The surface covered by this nanobody belongs to a bacterial mRNA interferase and spans a loop, a short strand and one face of a helix, mixing hydrophobic side chains with charged ones. All structures and binding outcomes described here come from computational prediction, and none has been measured.

Target sequence: MMRRGDIHAVDLDPGRGSEANKRRPAIIVSNDAANATAARLGRGVLTVVPVTSNIDRVYPFQVLLPAAVTGLARDSKAQAEQVRSIAVERVGERLGVVPNAIMLEVADALRLHLGL

Starting nanobody sequence: QVQLVESGGGSVQAGGSLRLSCAASGYTDKLKFVGWFRQAPGKEREGVAALYVSVRTAYYADSVKGRFTVSLDNAKNTVYLQMNSLKPEDTALYYCAAGESRDFYRLNEENFDYWGQGTQVTVSA

A model of the two together, with the target as the first chain:
Amino acid sequence: MMRRGDIHAVDLDPGRGSEANKRRPAIIVSNDAANATAARLGRGVLTVVPVTSNIDRVYPFQVLLPAAVTGLARDSKAQAEQVRSIAVERVGERLGVVPNAIMLEVADALRLHLGL
Amino acid sequence: QVQLVESGGGSVQAGGSLRLSCAASGYTDKLKFVGWFRQAPGKEREGVAALYVSVRTAYYADSVKGRFTVSLDNAKNTVYLQMNSLKPEDTALYYCAAGESRDFYRLNEENFDYWGQGTQVTVSA
Repeated sequence: MMRRGDIHAVDLDPGRGSEANKRRPAIIVSNDAANATAARLGRGVLTVVPVTSNIDRVYPFQVLLPAAVTGLARDSKAQAEQVRSIAVERVGERLGVVPNAIMLEVADALRLHLGL
Repeated sequence: QVQLVESGGGSVQAGGSLRLSCAASGYTDKLKFVGWFRQAPGKEREGVAALYVSVRTAYYADSVKGRFTVSLDNAKNTVYLQMNSLKPEDTALYYCAAGESRDFYRLNEENFDYWGQGTQVTVSA
């Protein structure tokens, strides 16, 4: 089950340059109607925000994800500047969930970065 | 604007406890983090503890971890710092701080927009 706000392991390879790569946690940010269609068909795309445990700096277009409230193994951050479309086949197991209060922050970070 | 007013400072012997309070007033609904900094004589101000307001997750400097607890009372708009097992090295002017920026995890004062005037804590050997 792939819902907006869920954190899944996602295969982001290959990446180029400064793009997020490797298999890592990512937050599903596409709407649930779209998510349900992709899941039912076993094909199509989702939109995700990659997650990293490198939290030396958290910029305004990024969001702190505390392990204690997300189920992640370590404190992490969402990188809204790395938002991308991925094939539904790249989505692995569910690793956790972003609390609604933090999903509002993720929405704000996306809005900020995308100029919306 | 947000105003922050600290209270609860004072003198205590090593091993003792103090509880600092920080009353917040004004337009507080945009605050992302609240926390405490301290400055000992002749030293730079350093982060002590911070709280991610929306989920109440706390972060601490290594030097105080296990001894200090930061918390928030929403009903009173008041941030607390419970300081236990105090040491002479904890002697400092303690500042309450609050910020609207998500960039706080490193206990970096640059990410805090509002500051109180400070309350003195003195720990005797």

Residues are numbered sequentially along each chain, without an antibody numbering scheme. Each round makes substitutions in the incumbent, the best binder design so far.

## Round 1

In the binder's CDR3, Asp103 forms a salt bridge with target Arg57 and touches target Val58, while Phe104 rests on target Leu64. What does p.Asp103Ala/p.Phe104Trp do?

Prediction: The modelled interaction gets much stronger, and the variant becomes the incumbent. Ala103 meets target Tyr59 and Pro60. Trp104 touches target Leu64 and Val58, making a backbone-to-backbone hydrogen bond with the latter. A closer fit to the loop may outweigh the lost salt bridge, though neither substitution can be credited alone.

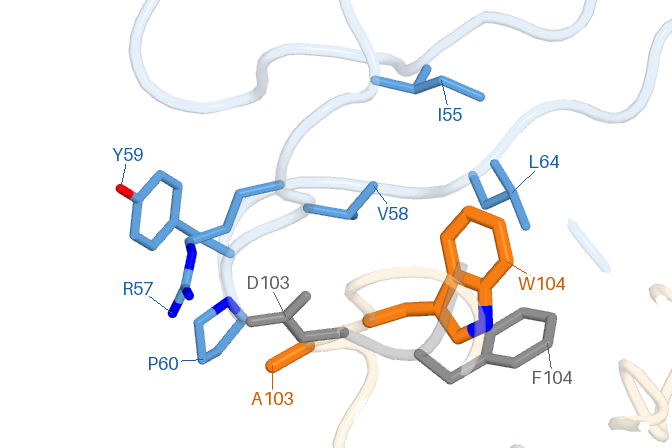
The p.Asp103Ala/p.Phe104Trp substitutions, with old side chains gray, new ones orange, and target residues including Arg57, Val58, Pro60 and Leu64 blue. In every panel, a dashed line is a polar contact in that particular model; the description keeps to bonds found in a majority of the models.

## Round 2

Binder Lys32, in CDR1, makes a salt bridge with Glu105 on the target helix. How does p.Lys32Leu fare?

Prediction: It is expected to be a weaker binder and is set aside. Leucine hardly reaches the glutamate and cannot pair with its charge, which probably explains the loss.

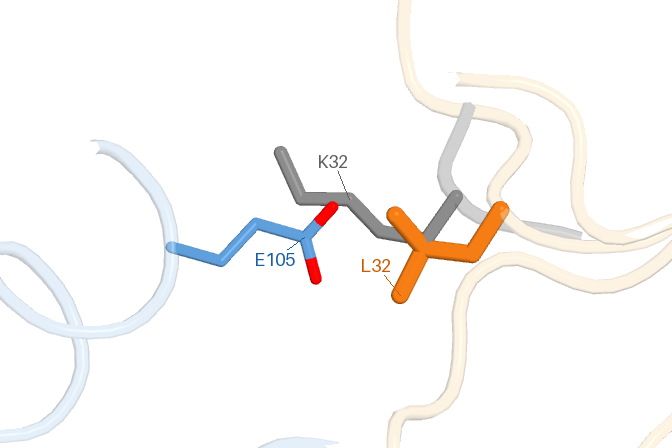
The p.Lys32Leu substitution beside target Glu105.

## Round 3

In CDR2, binder Tyr52 hydrogen-bonds to the backbone of target Leu64 and lies against that residue and target Pro66. Binder Tyr59 touches the same leucine. What follows from p.Tyr52Leu/p.Tyr59Val?

Prediction: A large predicted loss leaves the incumbent in place. The variant cannot be positioned reliably, so its contacts are unknown. Smaller aliphatic side chains may cover the strand less well than the rings do.

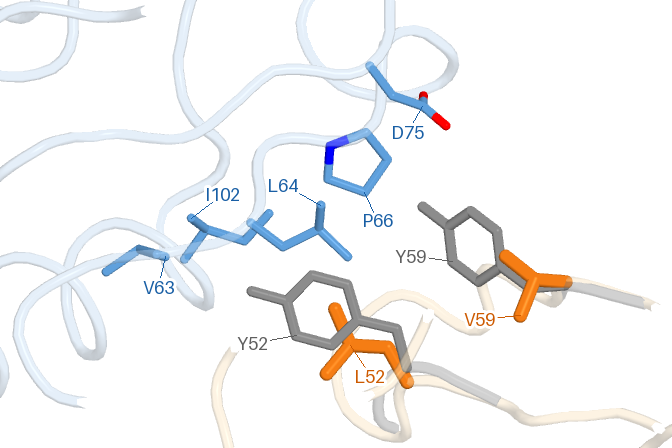
The p.Tyr52Leu/p.Tyr59Val variant laid onto the earlier pose, near target Leu64 and Pro66.

## Round 4

Binder Tyr105, in CDR3, lies against target Asp56 and Arg57. What is the effect of p.Tyr105Ile?

Prediction: This substitution is predicted to strengthen binding and is carried forward. Ile105 touches only target Arg57. A compact hydrophobic group may suit the arginine's carbon chain, but the contacts alone do not explain the gain.

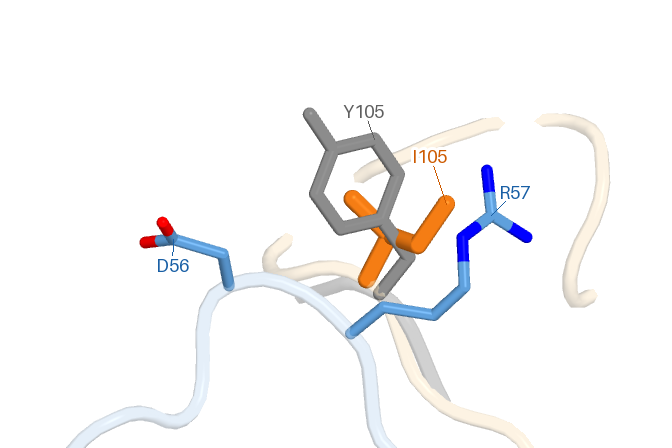
The p.Tyr105Ile substitution with target Asp56 and Arg57.

## Round 5

Binder Arg102, in CDR3, hydrogen-bonds to the backbone of target Pro60, forms a salt bridge with target Glu105, and touches target Asp108 and Ala109. Binder Tyr59 rests on target Leu64. How does p.Tyr59Phe/p.Arg102Leu compare?

Prediction: The pair is heavily disfavored by the calculation and is dropped. No trustworthy bound arrangement emerges. Leucine cannot supply arginine's polar bonds, a plausible cause, although the missing tyrosine hydroxyl could contribute.

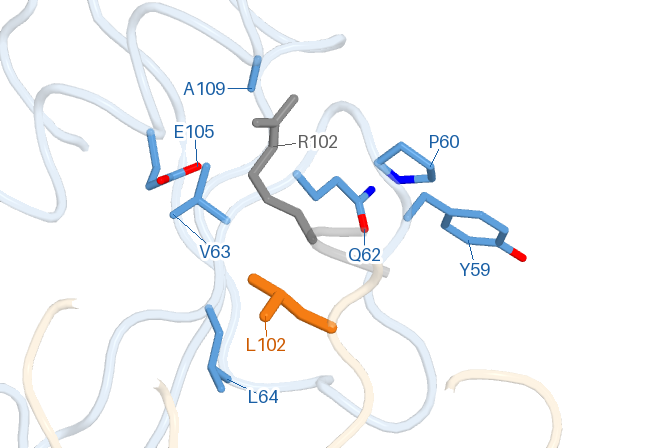
The p.Arg102Leu substitution, with the variant laid onto the earlier pose near target Pro60, Glu105 and Ala109.

## Round 6

Binder Lys32 pairs with target Glu105, and binder Ile105 leans on target Arg57. What happens with p.Lys32Phe/p.Ile105Met?

Prediction: The modelled interaction gets weaker, so the incumbent stays. Both new side chains touch the same partners, but phenylalanine forms no salt bridge. Binder Glu110 also loses its bridge to target Arg57. New charge pairs, binder Arg102 with target Asp108 and binder Arg106 with target Asp56, apparently fail to compensate.

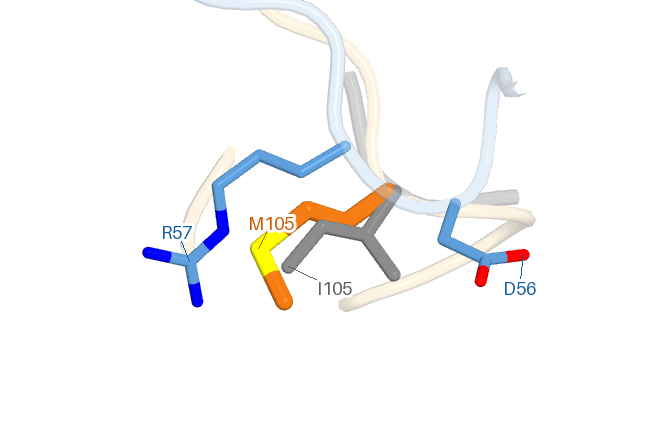
The p.Ile105Met substitution near target Asp56 and Arg57.

## Round 7

Binder Arg102 links the target loop at Pro60 to the target helix at Glu105. What does p.Arg102Tyr do?

Prediction: It is predicted to weaken binding greatly and is not kept. Tyrosine settles against target Val58 and Val63 without arginine's polar bonds, and binder Lys32 loses its salt bridge too. Binder Tyr52 and Ser54 gain hydrogen bonds to target Glu105, seemingly a poor exchange for those charge pairs.

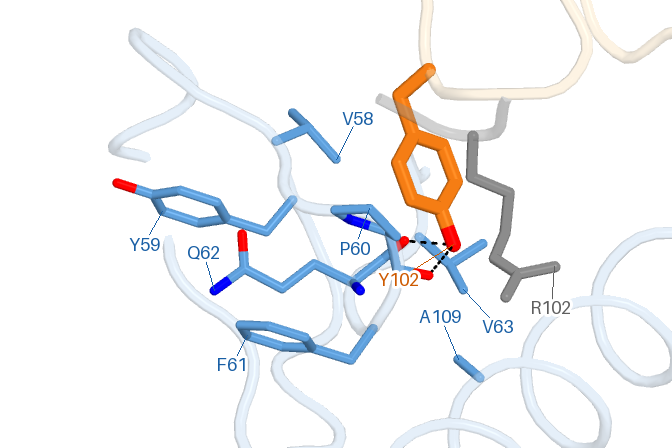
The p.Arg102Tyr substitution among target Val58, Pro60, Val63 and Ala109.

## Round 8

Binder Thr57, in CDR2, touches target Pro66, while binder Ile105 touches target Arg57. How does p.Thr57Val/p.Ile105Val fare?

Prediction: The pair is favored by the calculation and joins the incumbent. Each valine keeps its predecessor's partner, and binder Trp104 now reaches target Ile55. Replacing threonine's hydroxyl with a methyl may suit the nonpolar proline ring, but either substitution could supply the gain.

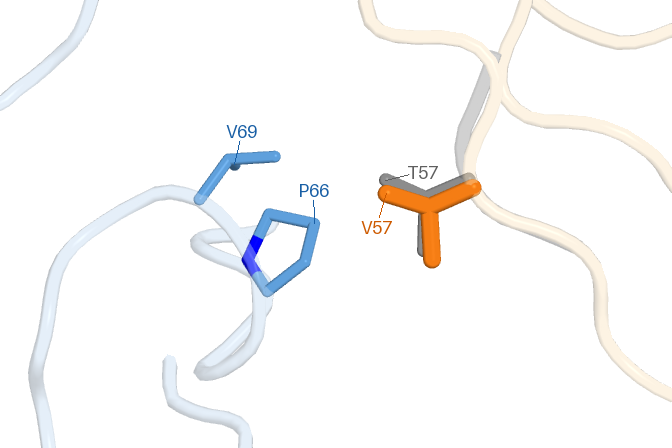
The p.Thr57Val substitution beside target Pro66 and Val69.

## Round 9

In CDR3, binder Arg102 and Glu110 form salt bridges with target Glu105 and Arg57, respectively. What follows from p.Arg102Gly/p.Glu110Arg?

Prediction: The variant is expected to be a far weaker binder and is discarded. Gly102 only grazes target Val58, and Arg110 finds no lasting partner on the target. Removing charge pairs at both the helix and the loop probably loosens CDR3.

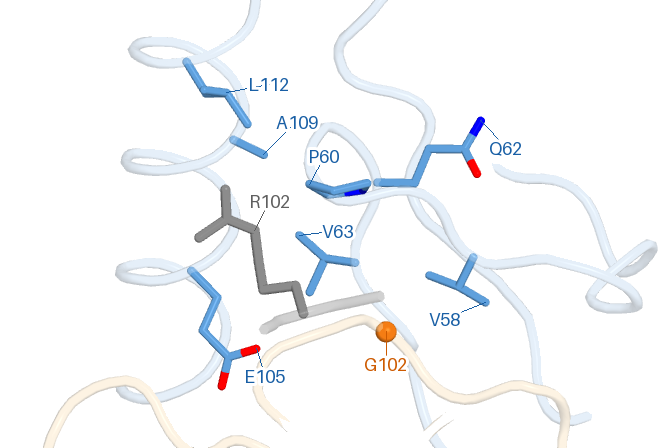
The p.Arg102Gly substitution with target Val58, Pro60 and Glu105.

## Round 10

Binder Tyr52 contacts target Leu64, Pro66 and Ile102, while binder Arg102 spans target Pro60 and Glu105. What is expected of p.Tyr52Arg/p.Arg102Val?

Prediction: The predicted loss is large, and the incumbent stands. The variant's placement is too uncertain to assign contacts. Valine lacks arginine's reach and charge, and a charge at binder position 52 may sit poorly among hydrophobic neighbors.

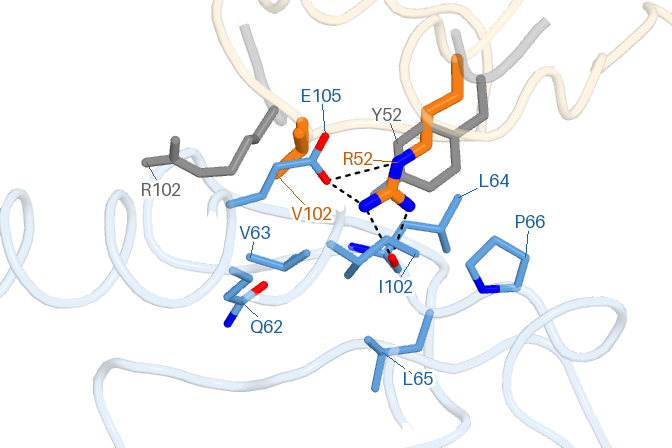
The p.Tyr52Arg/p.Arg102Val substitutions near target Leu64, Pro66, Ile102 and Glu105.

## Round 11

Binder Lys32 pairs with target Glu105, and binder Val105 rests against target Arg57. How does p.Lys32Phe/p.Val105Tyr compare?

Prediction: The calculation disfavors it, and neither substitution is kept. Tyr105 touches target Asp56 and Arg57. Phe32 touches target Glu105, which loses its salt bridges to binder positions 32 and 102. Rounds 2 and 4 suggest that both substitutions may carry a cost.

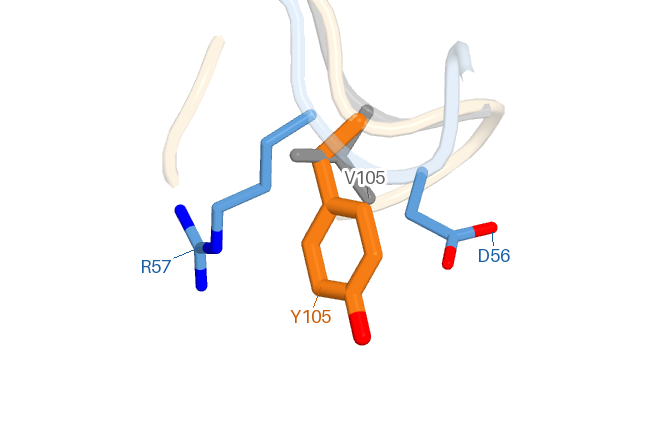
The p.Val105Tyr substitution beside target Asp56 and Arg57.

## Round 12

Binder Ala103 sits against target Pro60, and binder Val105 against target Arg57. What does p.Ala103Leu/p.Val105Arg do?

Prediction: The modelled interaction gets much weaker, leaving the incumbent unchanged. Leu103 meets target Arg57 and Tyr59 instead of the proline, while Arg105 brings a positive charge close to target Arg57. Binder Arg102 loses its salt bridge, and binder Tyr52 its bond to the target backbone. Repulsion and added bulk may both disturb the fit.

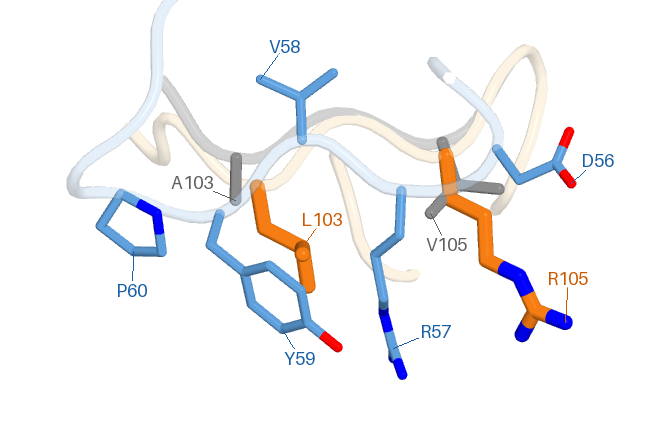
The p.Ala103Leu/p.Val105Arg substitutions with target Arg57, Tyr59 and Pro60.

## Round 13

Binder Arg102 bonds to target Pro60 and Glu105, and binder Trp104 covers target Ile55, Val58 and Leu64. What happens with p.Arg102Lys/p.Trp104Val?

Prediction: Binding is predicted to weaken sharply, so the pair is dropped. The nanobody shifts, neither new residue holds a consistent contact, and binder Val105 and Glu110 let go of target Arg57. Both replacements may be too short to anchor CDR3, though their effects are not separated here.

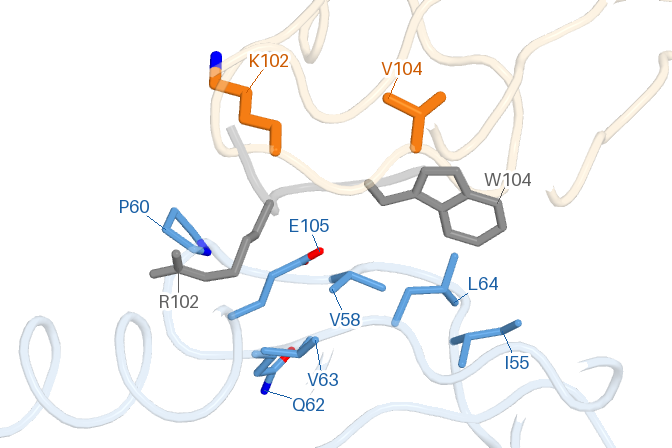
The p.Arg102Lys/p.Trp104Val substitutions among target Ile55, Val58, Pro60, Leu64 and Glu105.

## Round 14

Binder Phe33, in CDR1, touches target Leu64. What is the effect of p.Phe33Trp?

Prediction: Predicted binding is essentially unchanged, and the incumbent keeps phenylalanine. Tryptophan touches the same leucine. Binder Tyr59 gains a hydrogen bond to target Asp75, while binder Tyr52 parts from target Ile102. Either ring seems adequate here.

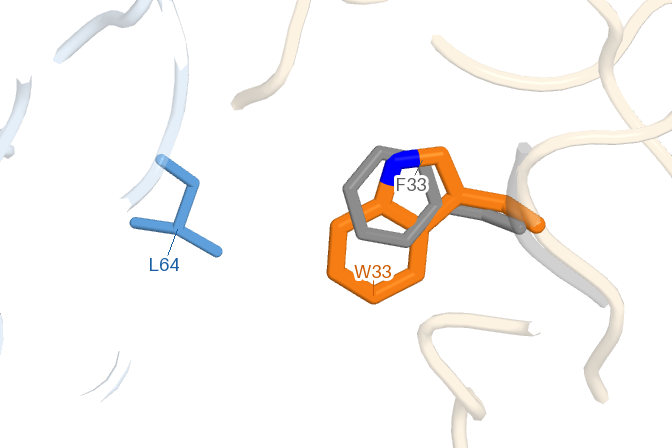
The p.Phe33Trp substitution beside target Leu64.

## Round 15

Binder Ser54, in CDR2, just brushes target Ala101 and Ile102, and binder Val105 contacts target Arg57. How does p.Ser54Asp/p.Val105Ser fare?

Prediction: It is expected to be a weaker binder and is set aside. Asp54 places a negative charge near target Glu105, while Ser105 leaves target Arg57 and scarcely reaches target Asp56. Repulsion, lost nonpolar contact or both could be responsible.

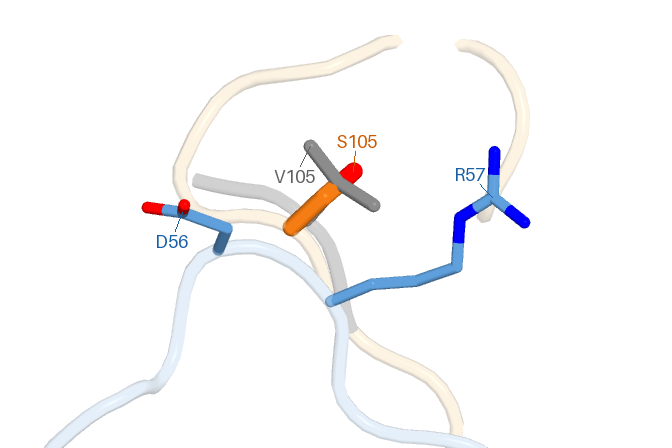
The p.Val105Ser substitution near target Asp56 and Arg57.

## Round 16

Binder Asn111, in CDR3, has no persistent contact with the target. What follows from p.Asn111Gln?

Prediction: The modelled interaction stays about level, and the incumbent remains. Glutamine also stays clear of the target, which probably explains the indifference. Binder Arg102 gains a salt bridge to target Asp108 without evident benefit.

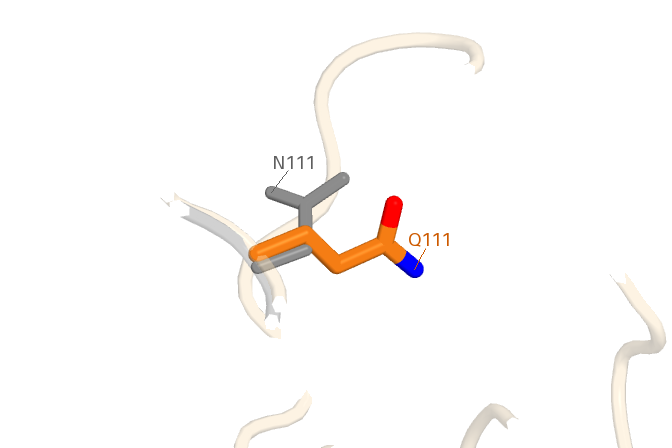
The p.Asn111Gln substitution, with no target residue near enough to draw.

## Round 17

Binder Arg102 bonds to target Pro60 and Glu105 and lies along target Asp108 and Ala109. What does p.Arg102Lys do alone?

Prediction: It brings a large predicted loss and is not adopted. Lysine only skims target Val58 and Pro60, and binder Ala103 and Trp104 lose target Pro60 and Ile55, respectively. Positive charge alone appears insufficient: arginine's longer reach and flat guanidinium group, with several hydrogen-bond donors, probably let it engage loop and helix together.

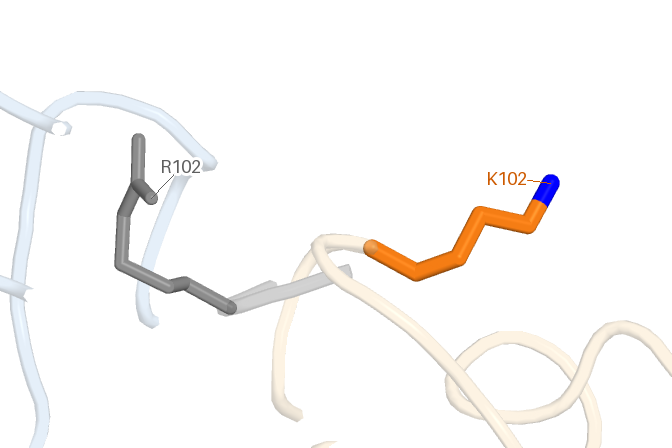
The p.Arg102Lys substitution, with the old binder laid onto the new pose and no target residue near enough to draw.

## The final design and what the target wants

The best design overall is the incumbent from round 8, carrying p.Thr57Val/p.Asp103Ala/p.Phe104Trp/p.Tyr105Val. It is expected to be a much stronger binder than the starting nanobody, and its interface is modelled with confidence.

Final nanobody sequence: QVQLVESGGGSVQAGGSLRLSCAASGYTDKLKFVGWFRQAPGKEREGVAALYVSVRVAYYADSVKGRFTVSLDNAKNTVYLQMNSLKPEDTALYYCAAGESRAWVRLNEENFDYWGQGTQVTVSA

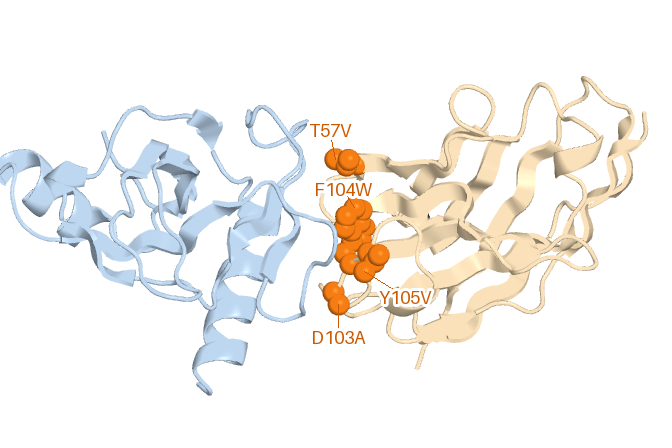
The whole final complex, with the target pale blue, the binder pale orange, and side chains that differ from the start as orange spheres.

Most clearly, the predictions favor arginine at binder position 102, bridging the backbone of target Pro60 and the side chain of target Glu105. Every variant lacking it shows a large predicted loss, even the one with lysine alone. They also favor binder Lys32 as another partner for that glutamate.

Around target Leu64 and Pro66, the favored surface is aromatic and nonpolar: binder Tyr52 and Tyr59, phenylalanine or tryptophan at 33, and Val57. Along the target loop, the calculation favors a small binder Ala103, a broad Trp104 and a compact, branched valine or isoleucine at 105, with binder Glu110 pairing with target Arg57. Binder positions 52, 57, 59, 103, 104 and 110 change only alongside others, so their individual roles are less certain.

The predictions argue against removing the CDR2 rings, giving up the salt bridges, or placing like charges together, whether an acid near target Glu105 or a base near target Arg57.